A tyrosine at the end of a helix marked this site on a glutaredoxin family protein from Enterococcaceae, alongside hydrophobic strand residues and several loops. The binder was an antibody Fv.

Target sequence: MSKDSKVIVFSKAGCGQCFGAKMFLKQHNIPFEEIDIEASDENRKNFDQYGFDSLPVIVSPVIEPFSGFRPSNLQEIKEGMIS

Starting Fv: VH: QVQLQQSDAELVKPGASVKISCKASGYTFPFLYIHWVKQKPEQGLEWIGYIVLETGLTKYNEKFKGKATLTADKSSSTAYMQLNSLTSEDSAVYFCKMGGALYWGQGTTLTVSS VL: DIVMTQSQKFMSTSLGNRVSVTCKASQNVGDDVAWFQQKPGQSPKTLIYSASNRASGVPDRFTGSGSGTDFTLTINNVQSEDLAEYFCQQSKRLPYTFGGGTKLEIK

In silico complex, binder last:
Amino acid sequence: MSKDSKVIVFSKAGCGQCFGAKMFLKQHNIPFEEIDIEASDENRKNFDQYGFDSLPVIVSPVIEPFSGFRPSNLQEIKEGMIS
Amino acid sequence: QVQLQQSDAELVKPGASVKISCKASGYTFPFLYIHWVKQKPEQGLEWIGYIVLETGLTKYNEKFKGKATLTADKSSSTAYMQLNSLTSEDSAVYFCKMGGALYWGQGTTLTVSS
Amino acid sequence: DIVMTQSQKFMSTSLGNRVSVTCKASQNVGDDVAWFQQKPGQSPKTLIYSASNRASGVPDRFTGSGSGTDFTLTINNVQSEDLAEYFCQQSKRLPYTFGGGTKLEIK
């Protein structure tokens, strides 16, 4: 089911909340792709699509996109992606 | 730029069913959460549920289970909401909305007339 | 279900004034509150997410505040285009629920 789906983390270097979100995902073995919004114009455009002004932006097949390090949202992603 | 285009207004008889569409375009990145919201004249908004366009995963407001069925066609980037057993209480404007902060469809007016 | 209560259905103001639209949740929703603007005959538009963060493209005269159960949308320097109905919404628990709306009139 969700093993073919990944969480997407929009981030940049030096972003503390991005680090917190990535650590949560790593610690719980949740596969994710990191998109550095400063690495290319395309990455920035993809980030802008979601309409948030702050990082990280977390996109998943489990709950709707959100911004920031939000442990309760990440817990919900964990529960929706693993048993 | 993302756009959500909804199907045209509907006039239907009580007891019928209707299927409202919401076509997403201009997006380049998954996952698209398409929410459905009901608005009756001079009344507030009610959240019906959402569907993830790419996976078909749904969540429903329990109040609308049995009334509304959400489906998606990934190949046409279109979400659908079917409303069954229509009554005058179902007459409303129905919006689709992309998850995240920005994009709403233009609304589809449903009139159920005896 | 979590009930979102906007106690003022109508508010009237003058150009340039500051107004505050309030919303009270029936239980703690943290900061999982959004504010929407709906102009007559139009779709809603997202103004504020996560209680206090402006959506992209929203003027900085719109500010959101509050957490837990009490939330406020403040409009500074009210402009004629701010004639609209304003709704709060919680997204802490399913089903997501909206406040009843507050219509802002400009004299």

All structures and outcomes came from computational predictions of the interface, and none was checked by experiment. Binder residues carry the label HC (heavy chain) or LC (light chain), and numbering is sequential along each chain.

## Mutant 1: HC Tyr33 to Lys

HC Tyr33, in CDR-H1, lay along the target loop from Ser60 to Pro65 and hydrogen-bonded to its backbone from Ser60 to Ile63. With lysine there, the mutant scored far below the baseline, the best design so far. No reliable binding geometry emerged, but a flexible, charged chain was probably a poor substitute for a ring that supplied both packing and hydrogen bonding.

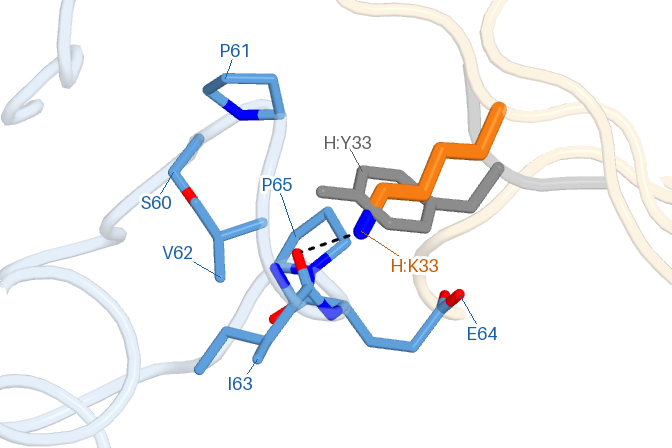
HC Tyr33 (gray) to Lys (orange), beside target residues Ser60 to Pro65 (blue). Here and below, any dashes link polar atoms that lie close in one sampled model; some don't hold up in repeat predictions, and the text doesn't count them.

## Mutant 2: HC Phe31 to His, HC Tyr103 to Gln

HC Phe31 rested on target Val59, Ser60 and Pro61, while HC Tyr103 in CDR-H3 grazed target Gln49. The pair ranked worse. The histidine kept those contacts and added target Asp4, and the glutamine found no lasting partner. A more polar ring may have suited the valine and proline less well, though either mutation could have been responsible.

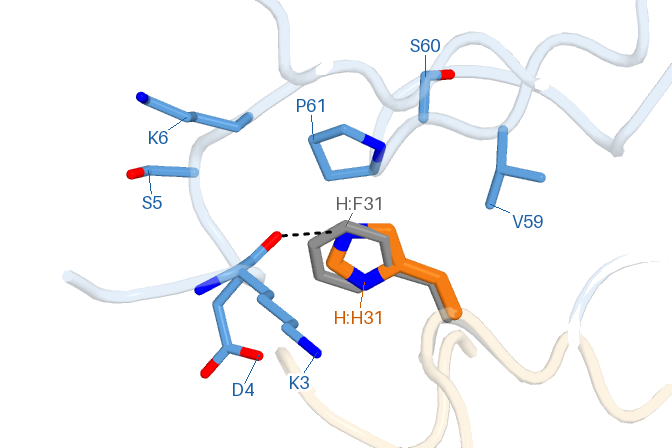
HC Phe31 to His, with target Asp4, Val59, Ser60 and Pro61.

## Mutant 3: HC Ala101 to Pro

In CDR-H3, HC Ala101 touched target Gly51 and shared a backbone hydrogen bond with target Tyr50. The calculation favored proline, and this mutant became the baseline. The hydrogen bond disappeared, but the ring met both target Gly51 and Phe52. Added nonpolar contact and a stiffer loop plausibly outweighed the loss.

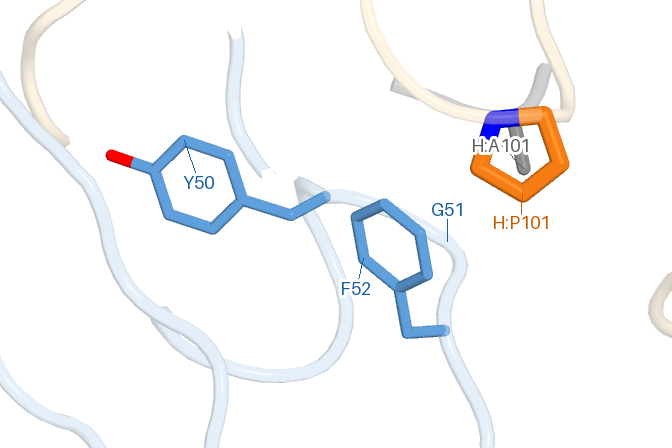
HC Ala101 to Pro, with target Tyr50, Gly51 and Phe52.

## Mutant 4: HC Gly26 to His, HC Leu102 to Gly

HC Gly26 in CDR-H1 had no stable target contact, and HC Leu102 in CDR-H3 leaned on target Gly51. The mutant scored above the baseline, and both mutations were kept. The histidine stayed unengaged and the new glycine only brushed target Tyr50. Elsewhere, hydrogen bonds formed from HC Gly100 to target Glu64, LC Tyr49 to target Ser54, and LC Ser56 to target Gly51. Removing bulk may have let both chains settle closer, although neither mutation was tested alone.

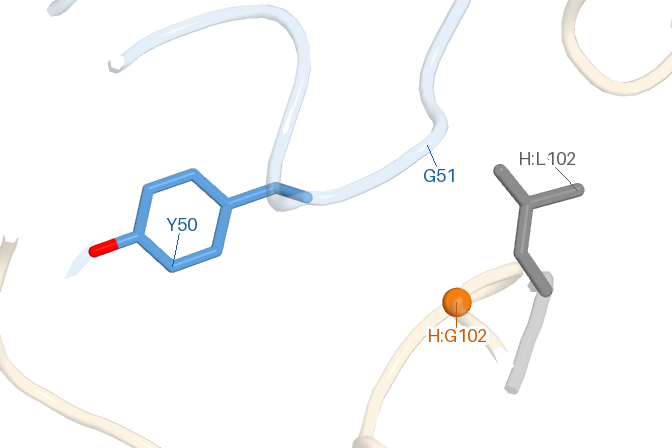
HC Leu102 to Gly, with target Tyr50 and Gly51.

## Mutant 5: LC Asp31 to Ala, LC Tyr49 to Trp

LC Asp31 in CDR-L1 formed a salt bridge with target Arg70. Framework residue LC Tyr49 lay against target Phe52 and hydrogen-bonded to target Ser54 and the Asp53 backbone. This combination was disfavored. Tryptophan touched target Phe52 and Ser67 without those hydrogen bonds, and alanine gave up the salt bridge. A new bond from LC Ser50 to target Arg70 apparently did not compensate.

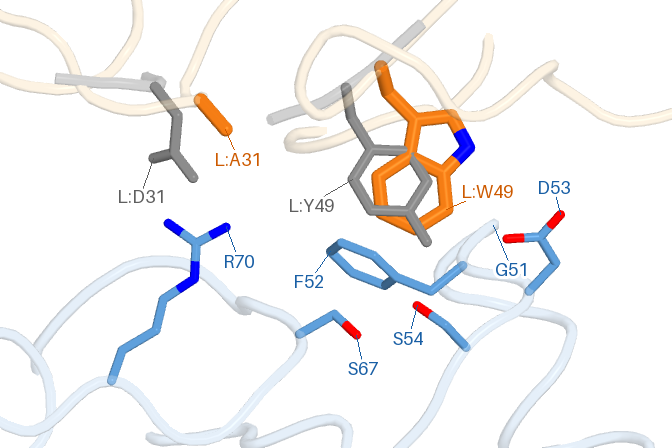
LC Tyr49 to Trp and LC Asp31 to Ala, with target Gly51 to Ser54, Ser67 and Arg70.

## Mutant 6: HC Tyr33 to Arg

HC Tyr33 still bonded to the target loop backbone and covered target Ile63, Glu64 and Pro65. Arginine ranked far worse. It gained a salt bridge with target Glu64 but held the backbone only at Val62. The links from LC Tyr96 to target Glu64, LC Asp32 to target Arg70 and HC Thr28 to target Asn46 also vanished. Together with the lysine result, this suggested that a positive charge could not replace the ring's fit.

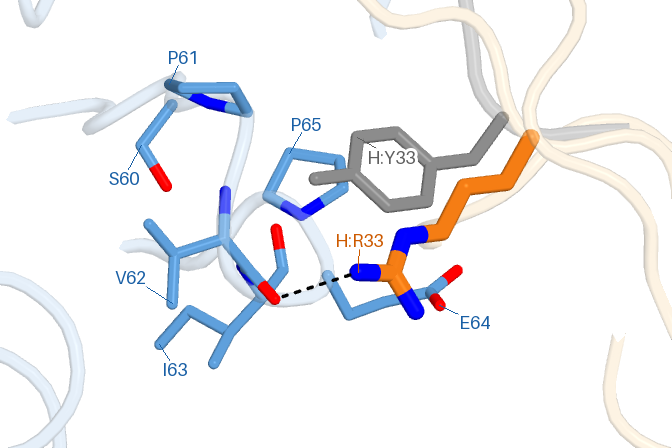
HC Tyr33 to Arg, with target Ser60 to Pro65.

## Mutant 7: HC Leu57 to Tyr

HC Leu57 in CDR-H2 made only glancing contact with target Pro61 and Val62. The tyrosine mutant scored below the baseline. Its ring reached target Met1 instead, and a chain terminus, often mobile, probably offered little support.

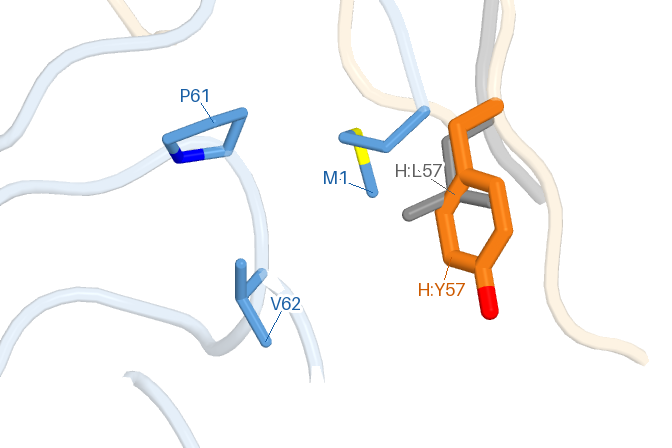
HC Leu57 to Tyr, with target Met1, Pro61 and Val62.

## Mutant 8: HC Pro30 to Tyr, HC Leu57 to Lys

The backbone of HC Pro30 in CDR-H1 hydrogen-bonded to target Tyr50, while HC Leu57 skimmed target Pro61 and Val62. The double mutant ranked better and became the baseline. HC Tyr30 kept the backbone bond and took over target Ile8 and Ile35 from HC Phe29, which lost its bond to target Tyr50 and settled against Gln49. HC Lys57 hydrogen-bonded to the backbone of target Val62. The gain could have come from the ring covering the hydrophobic strands, the new polar link, or both.

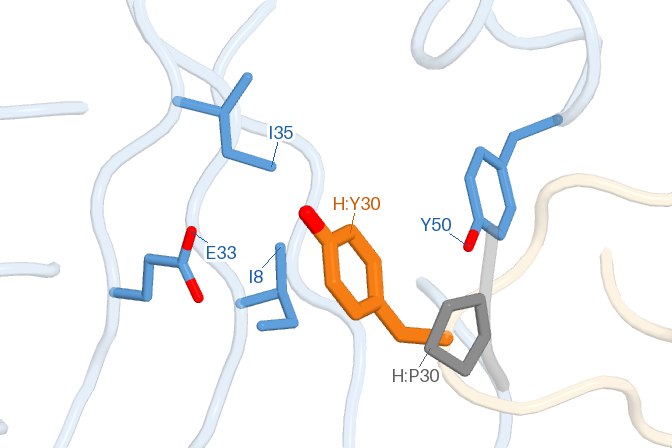
HC Pro30 to Tyr, with target Ile8, Glu33, Ile35 and Tyr50.

## Mutant 9: HC Tyr27 to Gln, HC Ile34 to Met

Neither of these CDR-H1 residues touched the target consistently. The mutant was favored by the calculation, and both mutations were carried forward. The replacements made no lasting contact either, so the effect was presumably indirect, perhaps through loop shape. HC His26 now rested on target Gln49, HC Tyr30 reached target Phe10, and HC Gly102 shared a backbone hydrogen bond with target Tyr50. HC Thr28 lost its bond to target Asn46.

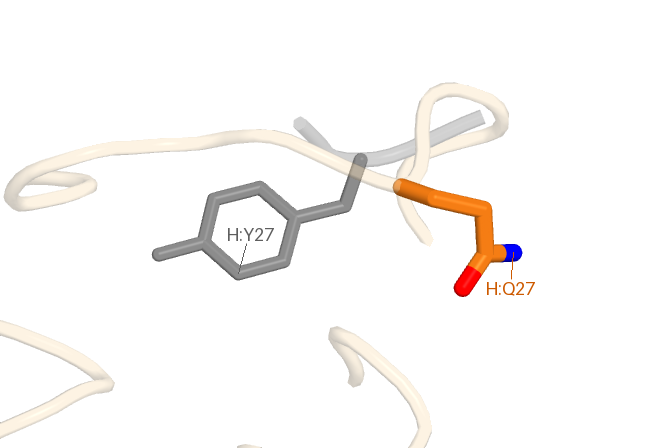
HC Tyr27 to Gln, with no target residue near enough to show.

## Mutant 10: HC Gly102 to Leu, LC Tyr96 to Leu

HC Gly102 bonded to the backbone of target Tyr50, and LC Tyr96 in CDR-L3 both touched and hydrogen-bonded to target Glu64. The two leucines ranked worse. HC Leu102 traded the backbone bond for contact with target Gly51, and LC Leu96 disengaged. HC His26 also released target Gln49, and HC Tyr103 left target Gly51. Crowding in CDR-H3 and the missing hydroxyl were both plausible causes.

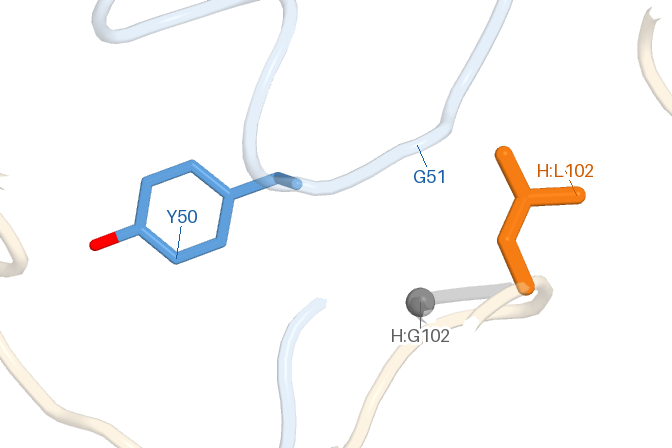
HC Gly102 to Leu, with target Tyr50 and Gly51.

## Mutant 11: HC Phe31 to Leu

HC Phe31 covered target Val59, Ser60 and Pro61. The calculation disfavored leucine. It touched the same residues plus target Asp4, but HC Tyr33 lost its bond to the backbone of target Val62. Hydrophobicity alone seemed insufficient, and the flat ring may have helped hold the target loop in position.

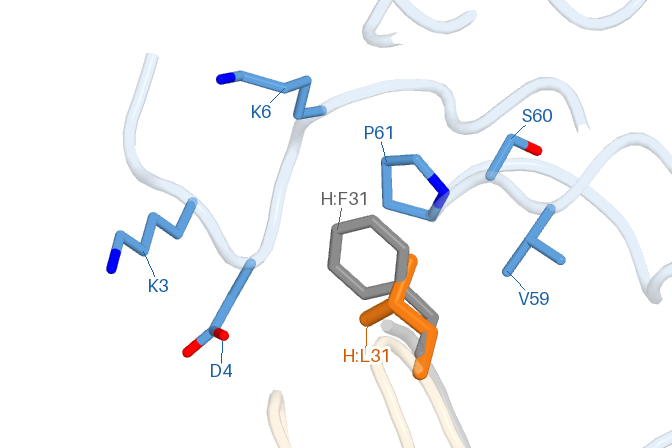
HC Phe31 to Leu, with target Asp4, Val59, Ser60 and Pro61.

## Mutant 12: HC Phe29 to Ile, LC Ser50 to Ala

HC Phe29 sat against target Gln49, and LC Ser50 in CDR-L2 scarcely reached target Arg70. The mutant scored about level with the baseline and was not adopted. Isoleucine contacted target Gln49 and Tyr50, while alanine stayed at the fringe of Arg70. With HC Tyr30 covering the strands, HC position 29 apparently did not need a ring.

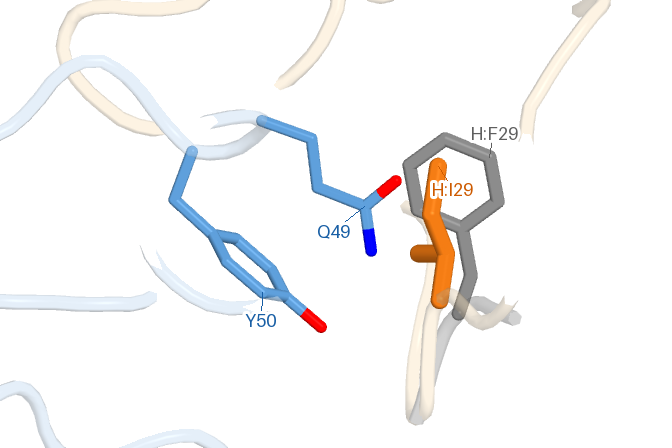
HC Phe29 to Ile, with target Gln49 and Tyr50.

## Mutant 13: HC Phe29 to Thr, HC Phe31 to Asp

The first of these phenylalanines touched target Gln49, and the second target Val59 to Pro61. Their polar replacements scored far below the baseline. HC Thr29 made no stable contact, and HC His26 shifted from target Gln49 toward Asn46. HC Asp31 gained hydrogen bonds to target Ser5 and, through its backbone, Tyr50, but left Val59. Placing a carboxylate on a largely nonpolar patch was probably costly, though the threonine may have contributed.

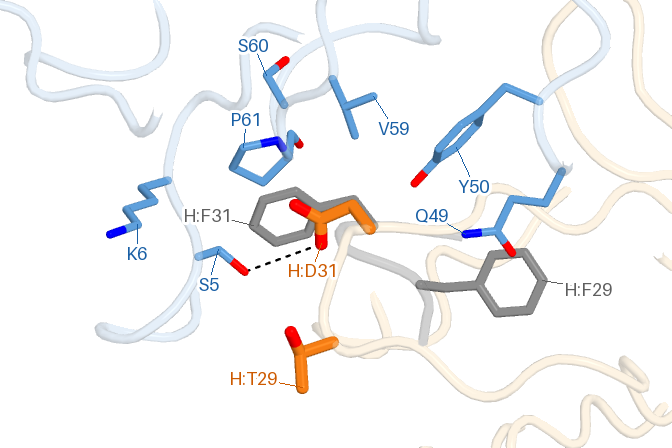
HC Phe31 to Asp and HC Phe29 to Thr, with target Ser5, Gln49, Tyr50 and Val59 to Pro61.

## Mutant 14: HC Tyr30 to Ile, HC Gly99 to Pro

HC Tyr30 covered target Ile8, Phe10 and Ile35, while HC Gly99 in CDR-H3 lightly touched target Tyr50, Glu64 and Pro65. This mutant ranked far worse. Isoleucine kept the backbone bond to target Tyr50 but reached only Ile8 on the strands. Proline pressed against target Glu64 and Pro65, while HC Gly102 and HC Tyr103 lost their contacts with target Tyr50 and Gly51, respectively. A distorted CDR-H3 may have compounded the reduced packing.

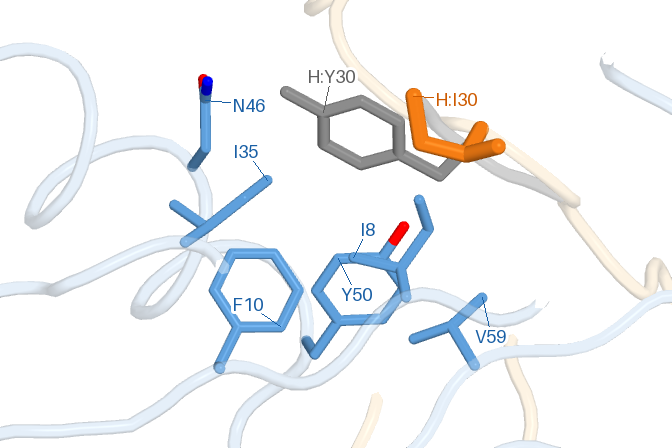
HC Tyr30 to Ile, with target Ile8, Phe10, Ile35 and Tyr50.

## Mutant 15: HC Tyr30 to Ile, HC Tyr33 to Trp

HC Tyr30 held the target strands and bonded to target Tyr50, and HC Tyr33 held the target loop from Ser60 to Pro65. The pair was disfavored. Isoleucine retained only target Ile8. Tryptophan lay broadly along the loop but hydrogen-bonded only to the backbone of target Ser60. HC His26 lost target Gln49, and HC Lys57 its bond to target Val62. The penalty was smaller than with lysine or arginine at HC position 33, hinting that a ring preserved part of the tyrosine's role, although the backgrounds differed.

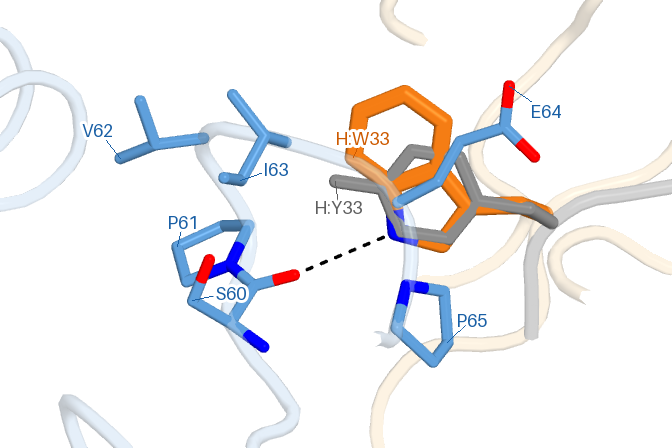
HC Tyr33 to Trp, with target Ser60 to Pro65.

## What the predictions favored

Mutant 9 was the best design and ranked far better than the start, with a confidently predicted interface. It carried HC Gly26 to His, HC Tyr27 to Gln, HC Pro30 to Tyr, HC Ile34 to Met, HC Leu57 to Lys, HC Ala101 to Pro and HC Leu102 to Gly.

Final Fv: VH: QVQLQQSDAELVKPGASVKISCKASHQTFYFLYMHWVKQKPEQGLEWIGYIVLETGKTKYNEKFKGKATLTADKSSSTAYMQLNSLTSEDSAVYFCKMGGPGYWGQGTTLTVSS VL: DIVMTQSQKFMSTSLGNRVSVTCKASQNVGDDVAWFQQKPGQSPKTLIYSASNRASGVPDRFTGSGSGTDFTLTINNVQSEDLAEYFCQQSKRLPYTFGGGTKLEIK

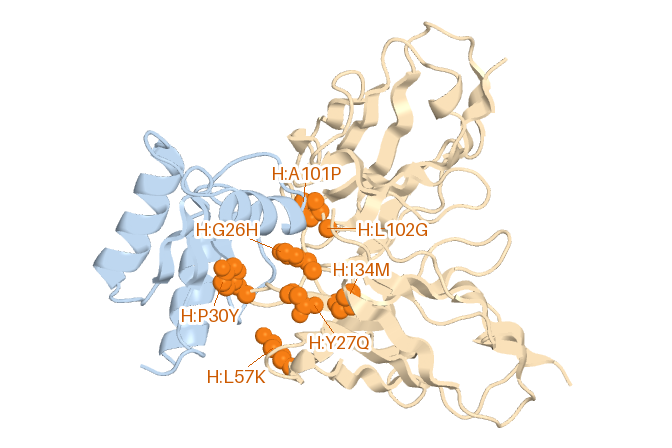
The final complex, with the target pale blue, the binder pale orange and side chains that differ from the start as orange spheres.

The predictions favored an aromatic CDR-H1: HC Tyr33 bonding to the target loop backbone, HC Phe31 over target Val59 to Pro61, and HC Tyr30 across target Ile8, Phe10 and Ile35. Beside target Tyr50 to Phe52, they favored the compact HC Pro101 and HC Gly102. Polar partners completed the modelled interface, with HC Lys57 at target Val62, HC His35 and LC Tyr96 at target Glu64, LC Tyr49 at target Asp53 and Ser54, and LC Asp31 and LC Asp32 at target Arg70. The evidence was cleanest for HC Phe31, HC Tyr33 and HC Pro101, whereas the rest depended on paired mutations or contacts alone.

The clearest choices to avoid were a positive charge at HC position 33, leucine at HC 31 and tyrosine at HC 57. Paired mutations also argued against polar residues at HC 31, isoleucine at HC 30, proline at HC 99, bulk at HC 102, and removing the LC's polar links to the target.